The target was the transcriptional activator HlyU from a Candidatus Competibacteraceae bacterium.

Target sequence: MAIGSLFKKFLGAGASTPPAAETVDYNGYQIQPQPKQQGGQFVTAGIIRKTIGEQLKEQTFIRADTHTSFDDACAHSVRKAQQIIDEQGDRLFEH

Starting nanobody, numbered sequentially along the chain: QVQLVESGGGLVQAGGSLTLSCVASGRTSSLEAMGWFRQAPGKEREFVAAIILSIGYTNYADSVKGRFTISRDDAKNTVYLQMNSLKPEETAVYYCAAARDALFIGRAGAYQYWGQGTQVTVSS

Predicted complex (target, then binder):
Amino acid sequence: MAIGSLFKKFLGAGASTPPAAETVDYNGYQIQPQPKQQGGQFVTAGIIRKTIGEQLKEQTFIRADTHTSFDDACAHSVRKAQQIIDEQGDRLFEH
Amino acid sequence: QVQLVESGGGLVQAGGSLTLSCVASGRTSSLEAMGWFRQAPGKEREFVAAIILSIGYTNYADSVKGRFTISRDDAKNTVYLQMNSLKPEETAVYYCAAARDALFIGRAGAYQYWGQGTQVTVSS
């Protein structure tokens, strides 16, 4: 592949940047699944965001669940985030 | 319930190293995470490092990444904080904390159990 240095800049030279999945909208919240790699597995994790007033609120979450597939970890991360939102609502940002 | 006892604090020169220990006792099977927080005089308590006990996943404050290491000894219900390349601004009381739920491991409010703290003083 002779794409040159510009293509390498876009690919980030294979740095350890974690894979990112698309944001999911849920009940006015934005969920970004962000599984964390640990060895040969992925840990359920993500970020929940919501603009409240004029402030963007963010809360990261993580669970001790591991998956062998990145796609499975993303699905579980979204489901866990939806559960957090259902149980806590905006209070999830207060701790 | 759960009791946490820290040890290993003391006086160290800038650039030096120190290892903190935290021994958990009581109903430790209910714990999902253990971590370290610190509080300098006149400042709010801040997150340093945490570990999810079942899987060994570790998380660090940006300010300590690459210099501090949290680890555990499951046989002894003990976590350690190895602190290398210490800076004078890291002078603080260091607290061990434990949580029943790992969900928000970077937030002090997520932790139900706290030690009494151990003083770390880094001289310039």

Every structure and binding outcome below came from a computed prediction, not from a measurement.

## Mutant 1: A102W+R107N

The first change was A102W+R107N, and predicted binding worsened greatly. In the binder's CDR3, Ala102 had grazed target Ile62, while Arg107 had hydrogen-bonded to target Gln59 and the backbones of Leu92 and His95. The mutant could not be placed reliably, so added bulk and lost hydrogen bonds were only possible causes. The starting design remained the baseline.

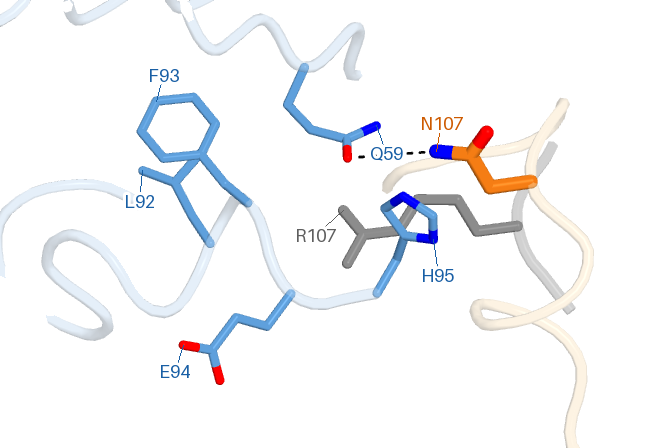
R107N near target Gln59, Leu92 and His95, with the old side chain gray, the new one orange and target residues blue. Dashes in these pictures mark polar contacts in a single prediction; a bond that most other predictions lack is treated as absent in the text.

## Mutant 2: S54F

The S54F mutant's predicted affinity appeared lower than the baseline's. Ser54 in CDR2 had brushed target Ala64, whereas phenylalanine found no lasting contact. The large ring probably had no surface to settle against.

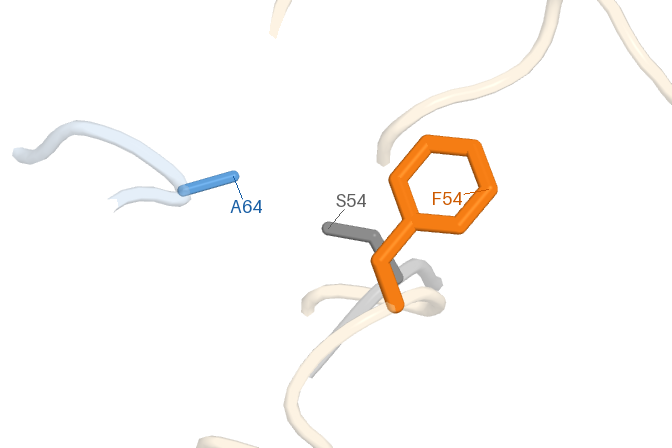
S54F beside target Ala64.

## Mutant 3: E32Q+I55S

The affinity of E32Q+I55S was estimated to be lower than the baseline's. In CDR1, neutral Gln32 lay against target Ala64, giving up the salt bridge to target Arg63. In CDR2, Ile55 had made a backbone hydrogen bond to target Gln38 and packed against Val43, Ala64 and Thr66; serine hardly reached this patch. Either loss could have mattered, and new contacts from binder Ser54 and Phe104 did not compensate.

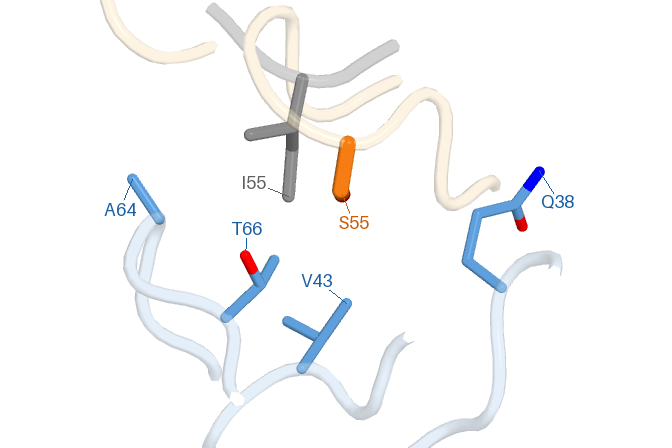
I55S among target Gln38, Val43, Ala64 and Thr66.

## Mutant 4: F104S+R107Q

For F104S+R107Q, the predicted consequence was much weaker binding. Binder Phe104 had rested on target Gln59 and Phe61, with binder Arg107 hydrogen-bonding nearby. No dependable pose emerged. Losing the aromatic surface was a plausible cause, though the two mutations were not separated.

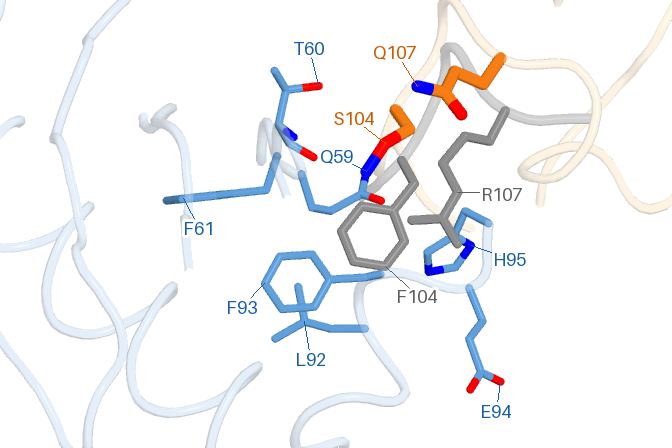
F104S+R107Q near target Gln59, Phe61 and His95.

## Mutant 5: D101K+A102P

Compared with the baseline, D101K+A102P appeared to have higher computed affinity. Binder Asp101 had formed a salt bridge with target Arg63, which Lys101 only grazed, but Pro102 gained a backbone hydrogen bond to that arginine. Binder Phe104 also reached target Ile84, while binder Ile55, Tyr57 and Leu103 lost packing against target Thr66, Gln38 and Phe61, respectively.

Proline restricts the backbone and may have held CDR3 in a shape worth more than the salt bridge, although neither mutation was tested alone. Both entered the baseline.

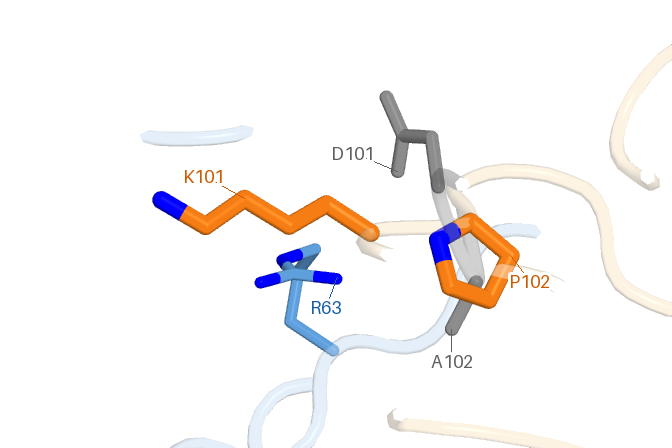
D101K+A102P beside target Arg63.

## Mutant 6: I55T+R107Q

I55T+R107Q was estimated to bind less tightly than the new baseline. Binder Thr55 kept the backbone hydrogen bond to target Gln38 and the contact with Val43. Binder Gln107 stayed against target His95 but lacked arginine's hydrogen bond to Gln59. That loss may have contributed, or the smaller, more polar threonine may have suited the valine less well.

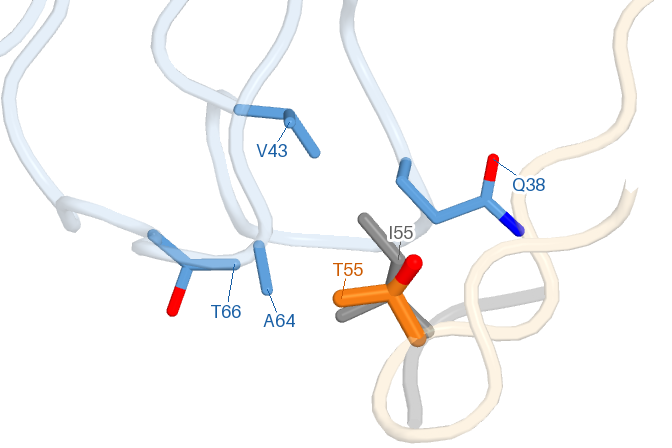
I55T near target Gln38, Val43, Ala64 and Thr66.

## Mutant 7: E32W+G56N

With E32W+G56N, modelled binding worsened sharply. Binder Glu32 had paired with target Arg63, and Gly56 in CDR2 had lightly touched target Gln38. The mutant's placement was uncertain. Tryptophan could not supply the negative charge, and asparagine might have strained a loop that relied on glycine's flexibility.

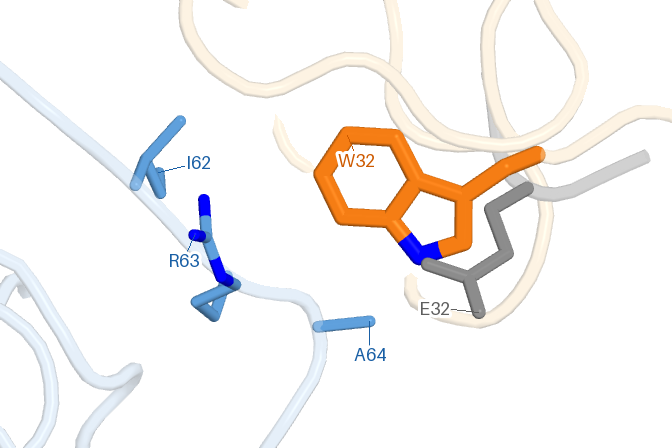
E32W near target Ile62, Arg63 and Ala64.

## Mutant 8: S54T

The predicted affinity of S54T appeared higher than the baseline's. Like serine, binder Thr54 only skimmed target Ala64, but its neighbours recovered contacts: Ile55 with target Thr66, and Tyr57 with target Gln38. The benefit was therefore probably indirect, with a small branched side chain settling CDR2 in a way that bulky phenylalanine had not. S54T joined the baseline.

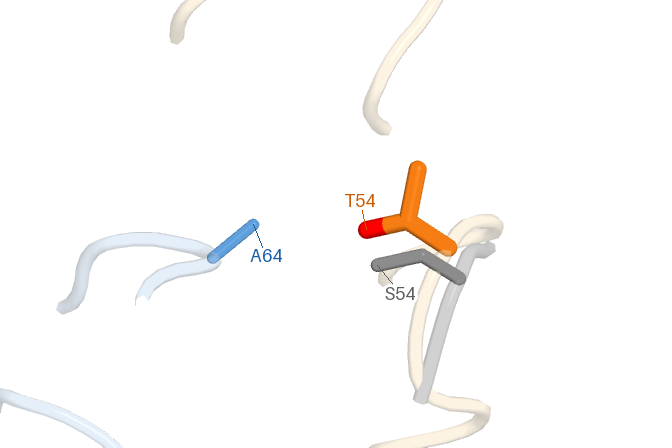
S54T beside target Ala64.

## Mutant 9: K101S+I105E

The affinity of K101S+I105E was estimated to be far below the baseline's. Binder Ser101 removed a positive charge from beside target Arg63 but made no stable contact. Binder Glu105 still lay against target Ile62, putting a charge where two hydrophobic side chains had met.

Binder Pro102 lost its hydrogen bond to target Arg63, and binder Leu103 shifted its packing from target Arg63 and Ile84 to Ile62. Together, the mutations seemed to have unseated part of CDR3.

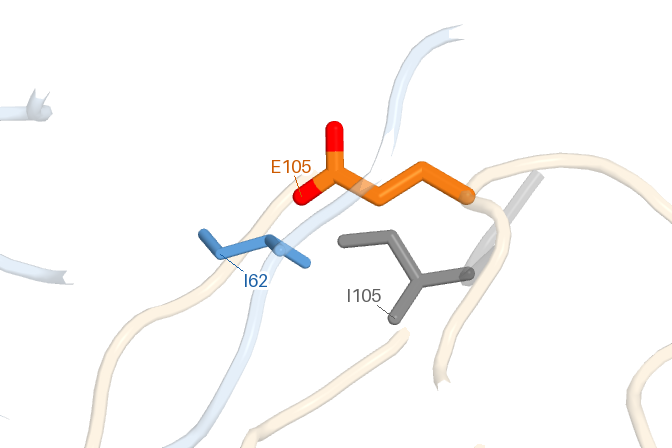
I105E beside target Ile62.

## Mutant 10: I52S+F104L

Next came I52S+F104L, for which predicted binding fell steeply. Ile52 in CDR2 had covered target Ile62 and Ala64, while binder Phe104 had contacted target Gln59, Phe61 and His95. No trustworthy pose was found, but shrinking hydrophobic side chains in both loops plausibly removed too much packing.

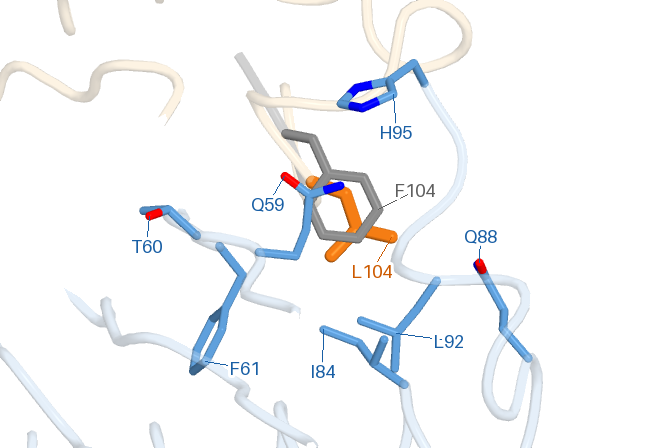
F104L near target Gln59, Phe61, Ile84 and His95.

## Mutant 11: Y57F

Against the baseline, Y57F appeared to have much lower modelled affinity. The CDR2 ring still met target Lys36 and Ile62 but no longer Gln38, and binder Ile55 lost target Thr66. Only a hydroxyl had been removed. It had no identified hydrogen bond to the target, so it may instead have helped to position the ring and its loop.

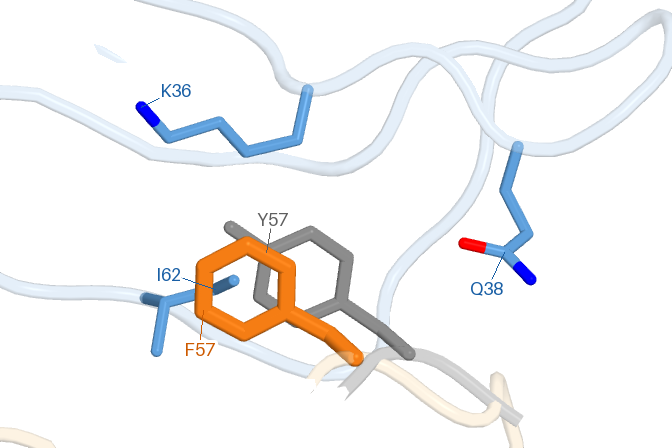
Y57F among target Lys36, Gln38 and Ile62.

## Mutant 12: K101L+F104W

K101L+F104W was estimated to bind far more weakly than the baseline. Binder Leu101 found no steady partner, and Trp104 lay on target Thr60 and Ile62 instead of Gln59, Phe61 and His95. Despite some new packing elsewhere, target Arg63 lost both its salt bridge with binder Glu32 and its contact with binder Leu103. The larger ring may have failed to fit the phenylalanine site and displaced its neighbours.

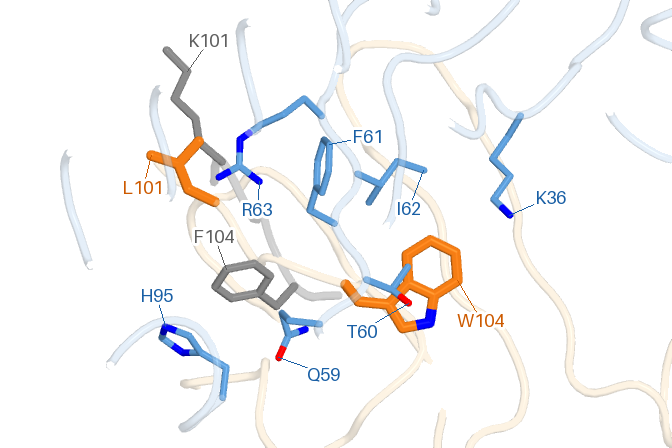
K101L+F104W near target Gln59, Thr60, Phe61, Ile62 and Arg63.

## Mutant 13: R107L

In the case of R107L, predicted binding held about level. Binder Leu107 kept the contact with target His95 and gave up the hydrogen bond to Gln59, suggesting that this bond was dispensable here. That also pointed toward Thr55 as the liability in mutant 6, although leucine and glutamine need not behave alike. The baseline retained Arg107.

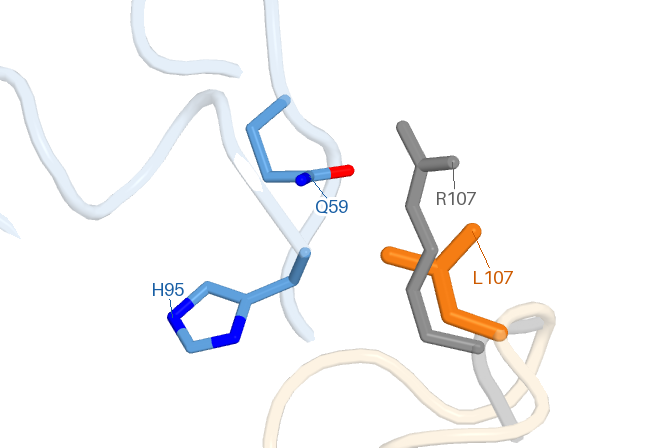
R107L near target Gln59 and His95.

## Mutant 14: G56Y+F104Y

The computed affinity of G56Y+F104Y appeared far lower than the baseline's. Binder Tyr56 made a backbone hydrogen bond to target Gln38, which glycine had only brushed. Binder Tyr104 kept target Gln59 and Phe61, lost His95 and hydrogen-bonded to Gln88. These contacts did not explain so large a decline.

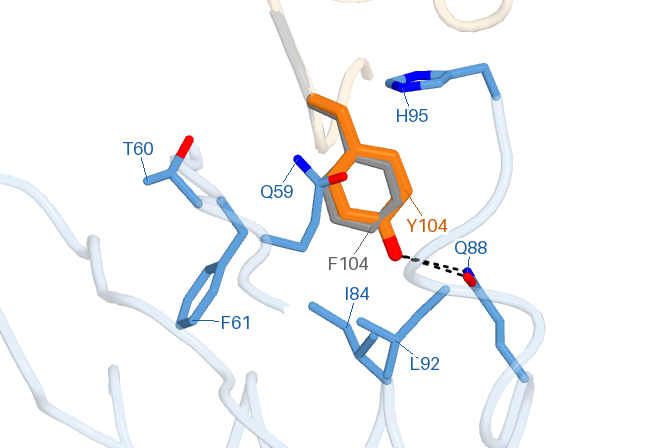
F104Y near target Gln59, Phe61, Gln88 and His95.

## Mutant 15: T54I+Y57R

The affinity of T54I+Y57R was estimated to be much lower than the baseline's. Binder Thr54 had sat at the edge of target Ala64, and binder Tyr57 against target Lys36, Gln38 and Ile62. The complex could not be modelled with confidence. Arginine may have been repelled by the target lysine, and isoleucine may have been too large for binder position 54.

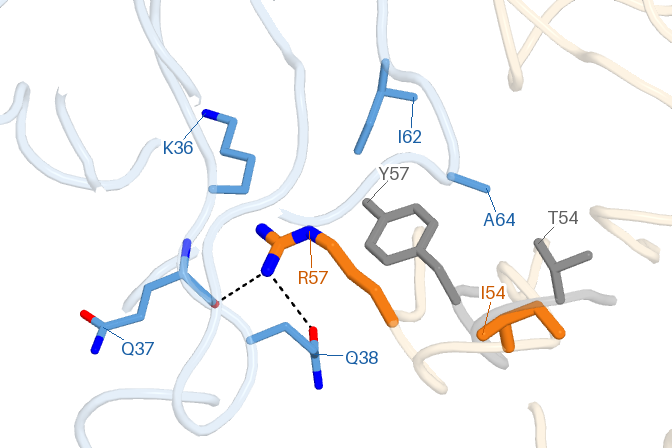
T54I+Y57R near target Lys36, Gln38, Ile62 and Ala64.

## Mutant 16: L103Y+R107S

With L103Y+R107S, predicted binding improved. Binder Tyr103 preserved leucine's main-chain hydrogen bond with target Ile62 and its packing against Arg63 and Ile84, while adding hydrogen bonds to Gln83 and Glu87 on a target helix. Binder Ser107 kept target His95 but lost the bond to Gln59.

Tyrosine's reach to the polar helix residues offered a likely explanation, though its effect was not isolated. Both mutations were carried forward.

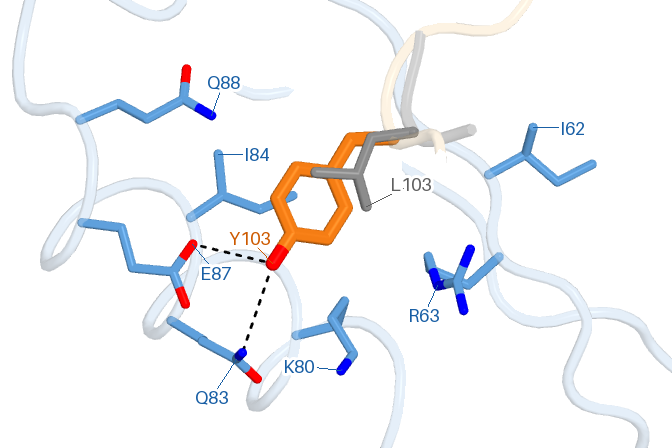
L103Y among target Ile62, Arg63, Gln83, Ile84 and Glu87.

## The resulting design

The best design combined S54T+D101K+A102P+L103Y+R107S and was predicted to bind far better than the starting nanobody, with a confidently modelled interface.

Final sequence: QVQLVESGGGLVQAGGSLTLSCVASGRTSSLEAMGWFRQAPGKEREFVAAIILTIGYTNYADSVKGRFTISRDDAKNTVYLQMNSLKPEETAVYYCAAARKPYFIGSAGAYQYWGQGTQVTVSS

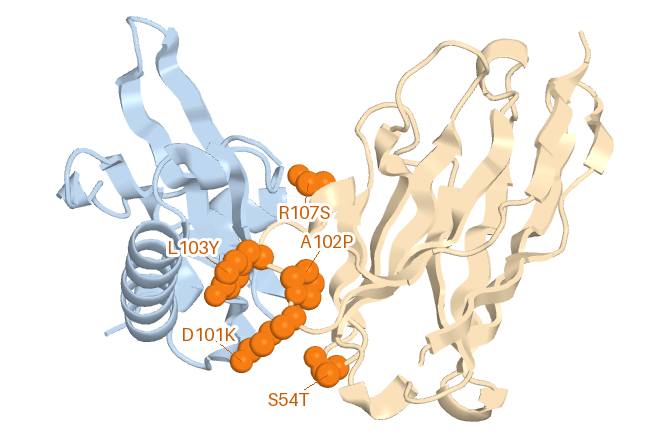
The whole final complex, with the target pale blue, the binder pale orange and side chains that differ from the start as orange spheres.

## What the predictions favored

The predictions favored a binder gathered around target Ile62 and Arg63. Hydrophobic Ile52 and Ile105 of the binder covered the isoleucine, while acidic Glu32 and the Pro102 backbone engaged the arginine. Binder Tyr103 linked this region to the target helix through its ring and hydroxyl, and Phe104 supplied a plain aromatic ring against target Gln59, Phe61, Ile84 and His95.

In CDR2, the preferred set was a small threonine at 54, hydrophobic Ile55 against target Val43, Ala64 and Thr66, and Tyr57 against target Lys36, Gln38 and Ile62. Binder position 107 was more tolerant. Binder Lys101 sat near a like charge and was never tested alone, so its own value remained uncertain.

The clearest things to avoid in the binder were a bulky ring at 54 and loss of the Tyr57 hydroxyl. Paired mutations also argued, less directly, against removing the acid at 32, making 52, 55 or 105 polar, enlarging Gly56 or replacing Phe104.